The target is the transcription antitermination protein NusB from Blochmanniella floridana.

Target sequence: MKSITRRFARLCALQALYAWQLSKNDYTMISNYVIKIQNIQNFNISYFLTLYIGVIHTIKELNTLMIPYLSRGLKAIDYIEYSVLLIALFELTQCCDVPYKVVINEAIELAKIFGSEKSHKFINGVLDKIITEKLYKG

Starting nanobody, numbered sequentially rather than by an antibody scheme: EVQLQASGGGLVQAGGSLRLSCAASRSVSKILYMGWYRQAPGKQRELVASIFDNGIRYYPDSVKGRFAISRDNAENTVYLQMNSLKPEDTAVYYCNTINELVEEFWGQGTQVTVSS

All structures and binding outcomes here are predictions from modeled interfaces, not measurements.

The first mutant was S50N+Y58S+V102D. The binder's S50 had grazed target H57, its Y58 had rested against target T58 and E61, and its V102 against target I35. The combination was computed to be unfavorable, and no reliable pose emerged. Removing a ring and placing a charge beside an isoleucine could each cost hydrophobic contact, but their effects could not be separated.

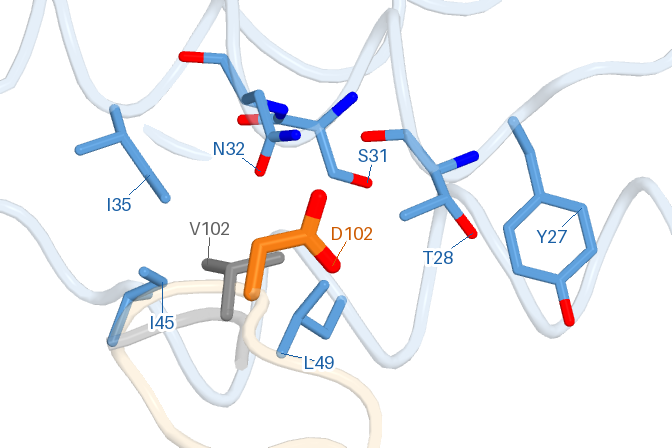
V102D overlaid on the earlier pose near target Y27, S31 and I35, with the old side chain gray, the new one orange and target residues blue. In every panel, a dashed line is a polar contact in that particular model; only those that persist from model to model count as bonds in the text.

I56W+Y58Q+I98L also started from the original nanobody, where I56 touched target C95, Y58 met target T58 and E61, and I98 brushed target Y27, L49 and I53. These changes were expected to hurt badly. The binder could not be placed with confidence, so crowding by tryptophan or a poorly suited polar glutamine remained guesses.

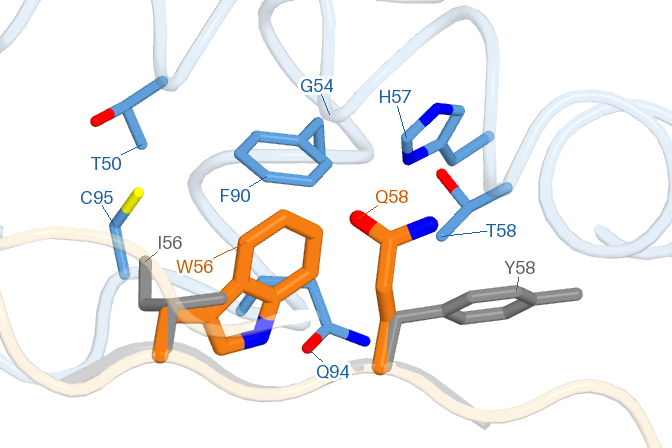
Y58Q and I56W overlaid on the earlier pose, with target H57, T58, F90 and C95.

I98M alone replaced that CDR3 isoleucine at the edge of target Y27, L49 and I53. It was computed to be unfavorable. Methionine is also hydrophobic, and without a dependable pose there were no contacts to explain the loss.

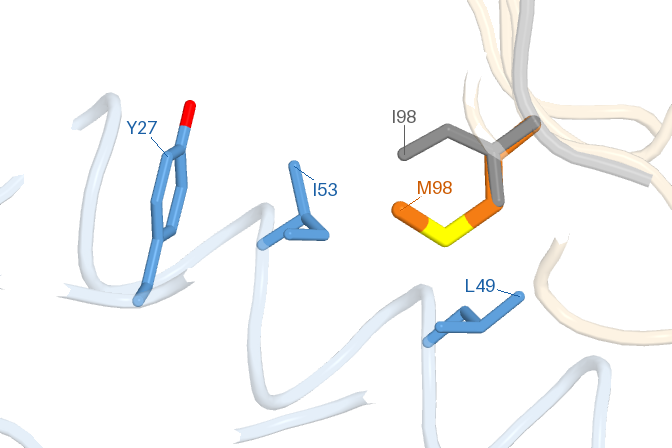
I98M beside target Y27, L49 and I53.

L32Y+Y58L changed the CDR1 leucine lying against target I45, S46 and L49, and the CDR2 tyrosine against target T58 and E61. The pair was expected to help and became the current lead. The binder's Y32 kept the same neighbors, while its L58 met target G54, H57, T58, F90 and Q94. Leucine seemed to nestle into the space that a glycine leaves on a helix, although both changes shared the credit. Elsewhere, binder V102 moved from target I35 to V34.

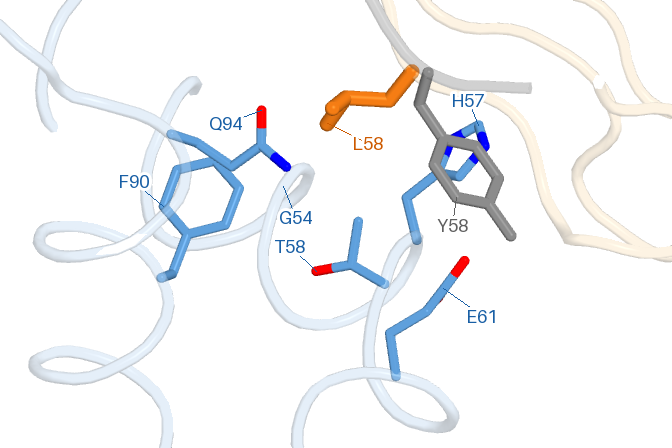
Y58L among target G54, H57, T58, F90 and Q94.

Next came D53R+V102F+E104D. In the current lead, D53 hydrogen-bonded to target S46, V102 touched target V34 and I45, and E104 skimmed target S31. The result was computed to be strongly unfavorable, with no trustworthy pose. Arginine cannot accept a side-chain hydrogen bond as aspartate does, and phenylalanine may have been too large for the valine's place.

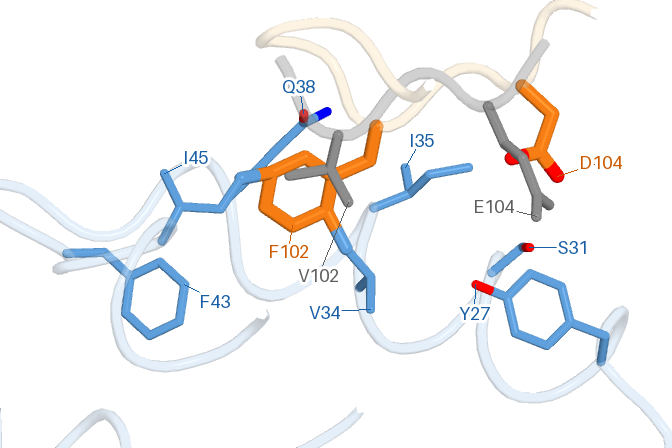
V102F and E104D near target S31, V34, I35 and I45.

In V28T+Y33M+L101Y, only the binder's Y33 had a steady partner beforehand, target I53. The modeled effect was favorable, and all three changes were carried forward. The binder shifted, bringing its M33 against target H57 and its Y101 against target Q38, while T28 stayed clear of the interface. Binder Y32 now hydrogen-bonded to the backbone of target S46 and T50 and to the T50 side chain. The longer reach of Y101 or the new seating may have been responsible.

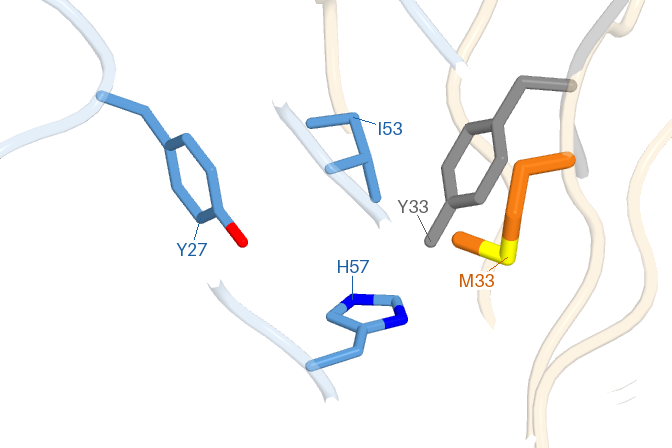
Y33M with target Y27, I53 and H57.

Y32T+M33S+L58M altered that hydrogen-bonding tyrosine, the methionine against target H57, and the leucine among target G54, T58, F90 and Q94. A large penalty was computed, and the pose became uncertain. Shrinking neighboring CDR1 side chains plausibly removed too much contact surface, though L58M may have contributed.

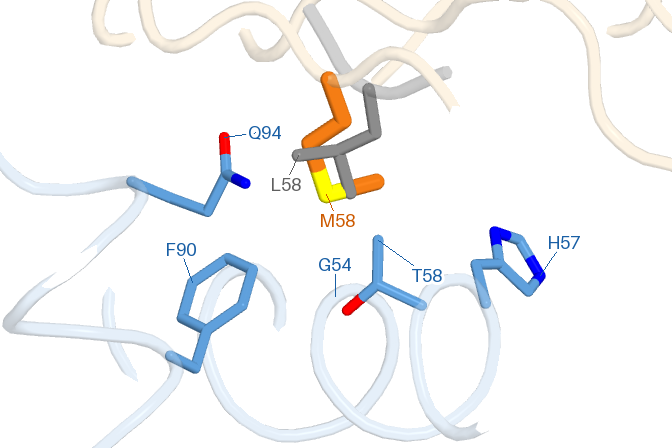
L58M near target G54, T58, F90 and Q94.

F52R+V102I replaced the binder's phenylalanine over target T50 and I53 and its valine beside target V34. Together they were expected to hurt considerably. No convincing complex formed in the model. A charged arginine on an uncharged, partly hydrophobic helix face was the likelier culprit, but it was not tested alone.

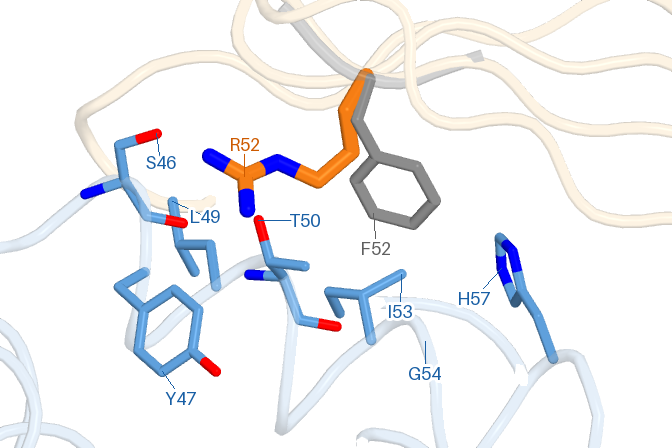
F52R overlaid on the earlier pose, with target L49, T50, I53 and G54.

The single change I98P removed an isoleucine that by now leaned on target I53. It was computed to be highly unfavorable. The binder moved, its P98 touched target L49 instead, and its Y32 lost its hydrogen bonds. A new salt bridge from binder K64 to target E61 did not compensate. Proline restricts the backbone and lacks an amide hydrogen, so it may have distorted the base of CDR3.

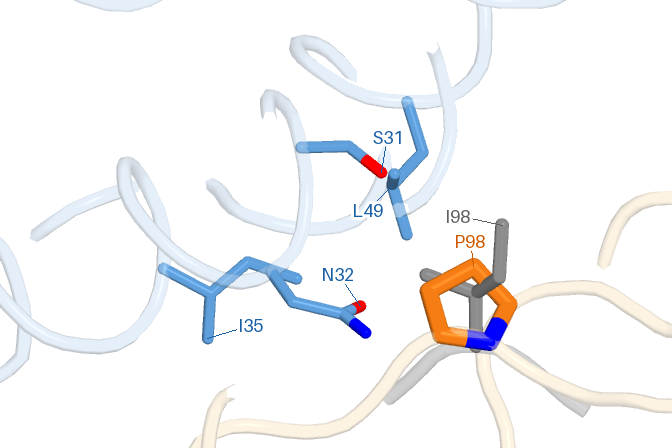
I98P near target S31, I35 and L49, with the old binder overlaid on the new pose.

L58Y+I98D restored the original tyrosine where leucine met target G54, T58, F90 and Q94, and put aspartate where isoleucine met target I53. This was expected to hurt severely, and it left the pose unresolved. Burying a carboxylate against a hydrocarbon side chain is usually costly, and the reversal also gave up the leucine's fit.

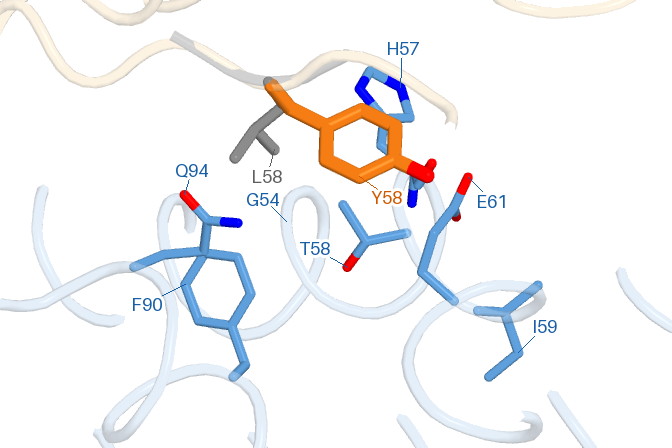
L58Y overlaid on the earlier pose, with target G54, T58, E61 and F90.

I98M was then tried on the current lead, whose I98 still contacted target I53. Here it was computed to be favorable, and it was kept. The binder's M98 reached target Y27 as well as I53, while its Y32 traded its hydrogen bonds for contact with target I45. The same change had been a predicted loss in the starting nanobody, so methionine's flexible reach apparently paid off only with the intervening changes and shifted pose.

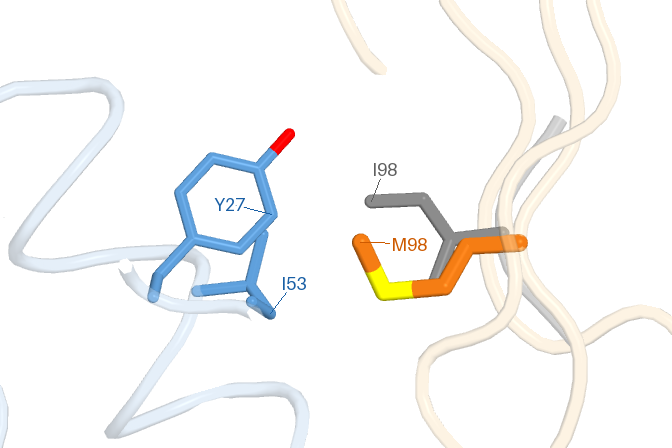
I98M between target Y27 and I53.

F52L+N54A changed the CDR2 ring covering target T50 and I53 and the asparagine hydrogen-bonded to target T50. The pair was computed to be very unfavorable. Binder L52 kept T50 but no longer reached I53, and binder A54 had no lasting contact. Losing both hydrophobic coverage and a hydrogen bond on the same helix probably explained the drop.

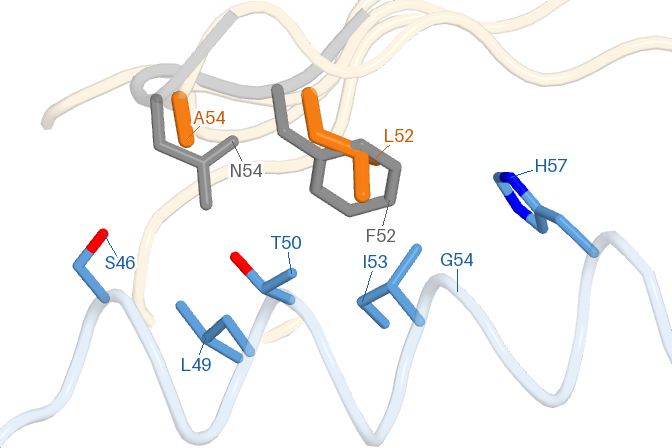
F52L and N54A along target S46, T50 and I53.

In S50Y+F52L+Y101L, the outgoing serine had hydrogen-bonded to target H57, the phenylalanine had covered target T50 and I53, and the tyrosine had touched target I35. These changes were expected to hurt a great deal. No pose was reliable enough to read, but F52L had now appeared in two poor mutants, hinting that the ring mattered.

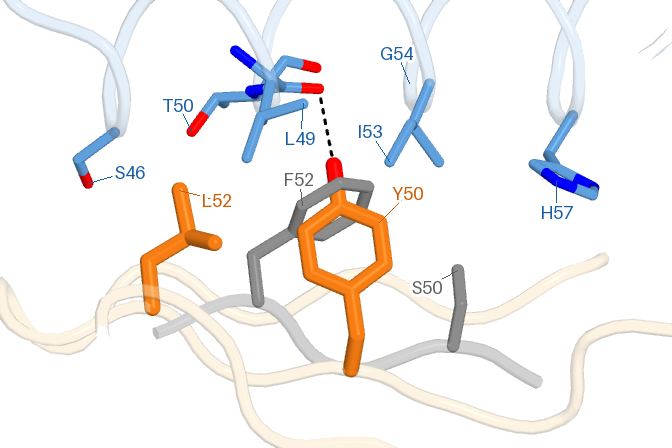
F52L and S50Y near target T50, I53 and H57.

N99A+V102Y acted on CDR3, where N99 lightly contacted target L49 and V102 now lay against target Y27. The computed effect was sharply unfavorable, and the binder's placement was unclear. As with V102F earlier, an aromatic ring may have been too bulky here, though both came with other changes.

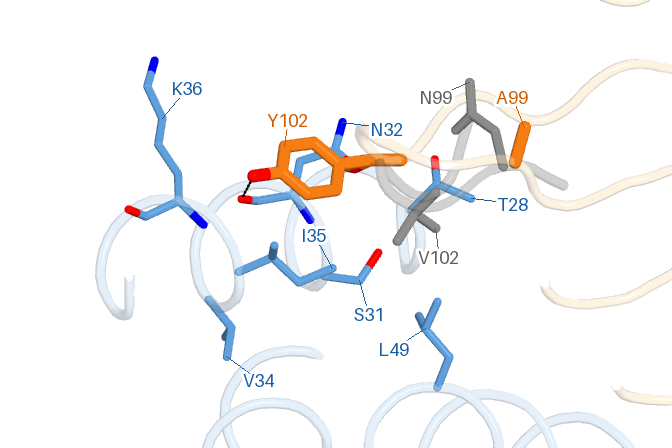
V102Y and N99A near target S31, V34, I35 and L49.

Y32L+L58F returned leucine to the spot against target I45, S46 and L49, and put a ring where leucine met target G54, T58, F90 and Q94. It was expected to hurt heavily and yielded no credible pose. Since it roughly undid the earlier L32Y+Y58L, it suggested again that a ring at binder position 32 and leucine at 58 suited this surface better than the reverse.

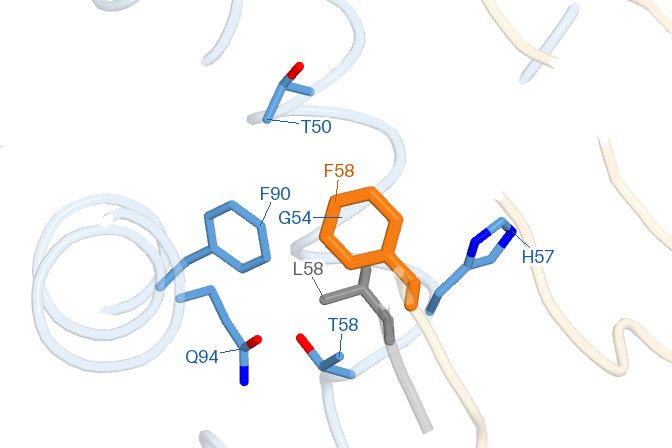
L58F among target G54, H57, T58 and F90.

M33V+M34S replaced two binder methionines, the first touching target H57 and the second without steady target contact. The pair was computed to be favorable and became the current lead. Binder V33 settled against target I53, while S34 stayed out of contact. The binder's F52 also gained target G54, and its Y101 gained target Q38. A compact valine may have allowed a closer fit, though an indirect effect of serine on the loop was also possible.

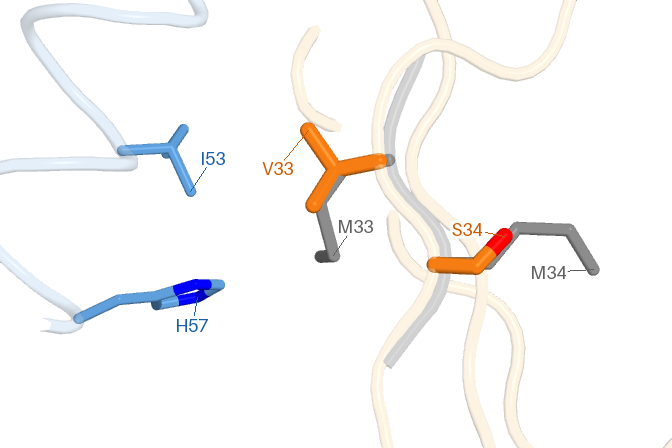
M33V and M34S, with target I53 and H57.

S50Y+D53T+N54T changed binder residues that hydrogen-bonded to target H57, S46 and T50, respectively. It was expected to hurt, so the current lead stayed. Each replacement kept its hydrogen-bond partner, and binder Y50 and T54 even added packing. However, binder V33 lost target I53, F52 lost target G54, and Y37 lost its hydrogen bond to target H57. The larger tyrosine may have displaced its neighbors, but the mix of gains and losses did not settle the cause.

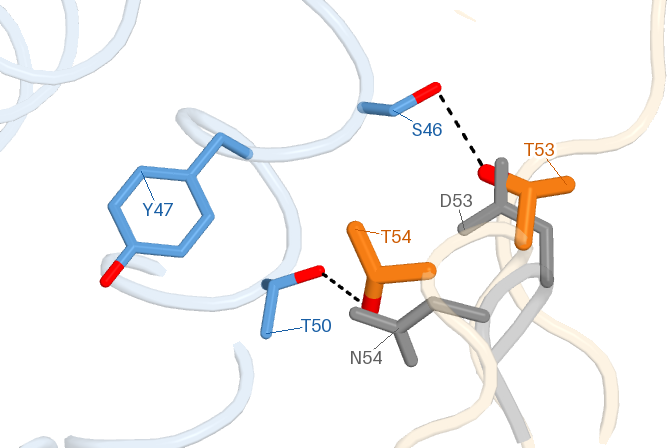
N54T and D53T beside target S46, Y47 and T50.

The best design overall was therefore the one produced by M33V+M34S. Relative to the start it carried V28T+L32Y+Y33V+M34S+Y58L+I98M+L101Y, and it was predicted to bind far better, with a confidently modeled interface.

Final sequence: EVQLQASGGGLVQAGGSLRLSCAASRSTSKIYVSGWYRQAPGKQRELVASIFDNGIRLYPDSVKGRFAISRDNAENTVYLQMNSLKPEDTAVYYCNTMNEYVEEFWGQGTQVTVSS

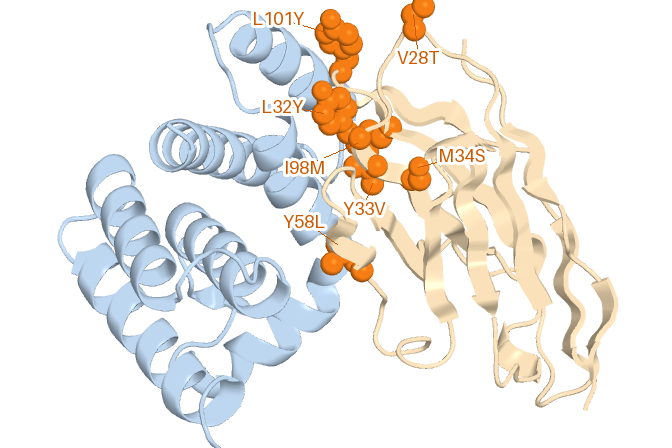
The whole final complex, with the target pale blue, the binder pale orange and side chains that differ from the start as orange spheres.

The predictions favor a binder that covers the target's helical face from I45 to T58 with well-fitted hydrophobic side chains. On the binder, that means tyrosine at 32 against target I45, S46 and L49, and phenylalanine at 52 over target T50, I53 and G54. Valine at 33 and, in this setting, methionine at 98 also meet target I53. Leucine at 58 fits among target G54, T58, F90 and Q94. At the CDR3 edge, tyrosine at 101 meets target I35 and Q38, and a small valine at 102 meets target V34.

Polar partners complete the favored interface: binder D53 for target S46, binder N54 for target T50, and binder Y37 and S50 for target H57, which also rests against binder L47. The clearest change to avoid is proline at binder position 98. On the weaker evidence of combined changes, the predictions also disfavor charges at 52, 98 or 102, rings at 102, and giving up Y32, F52 or L58.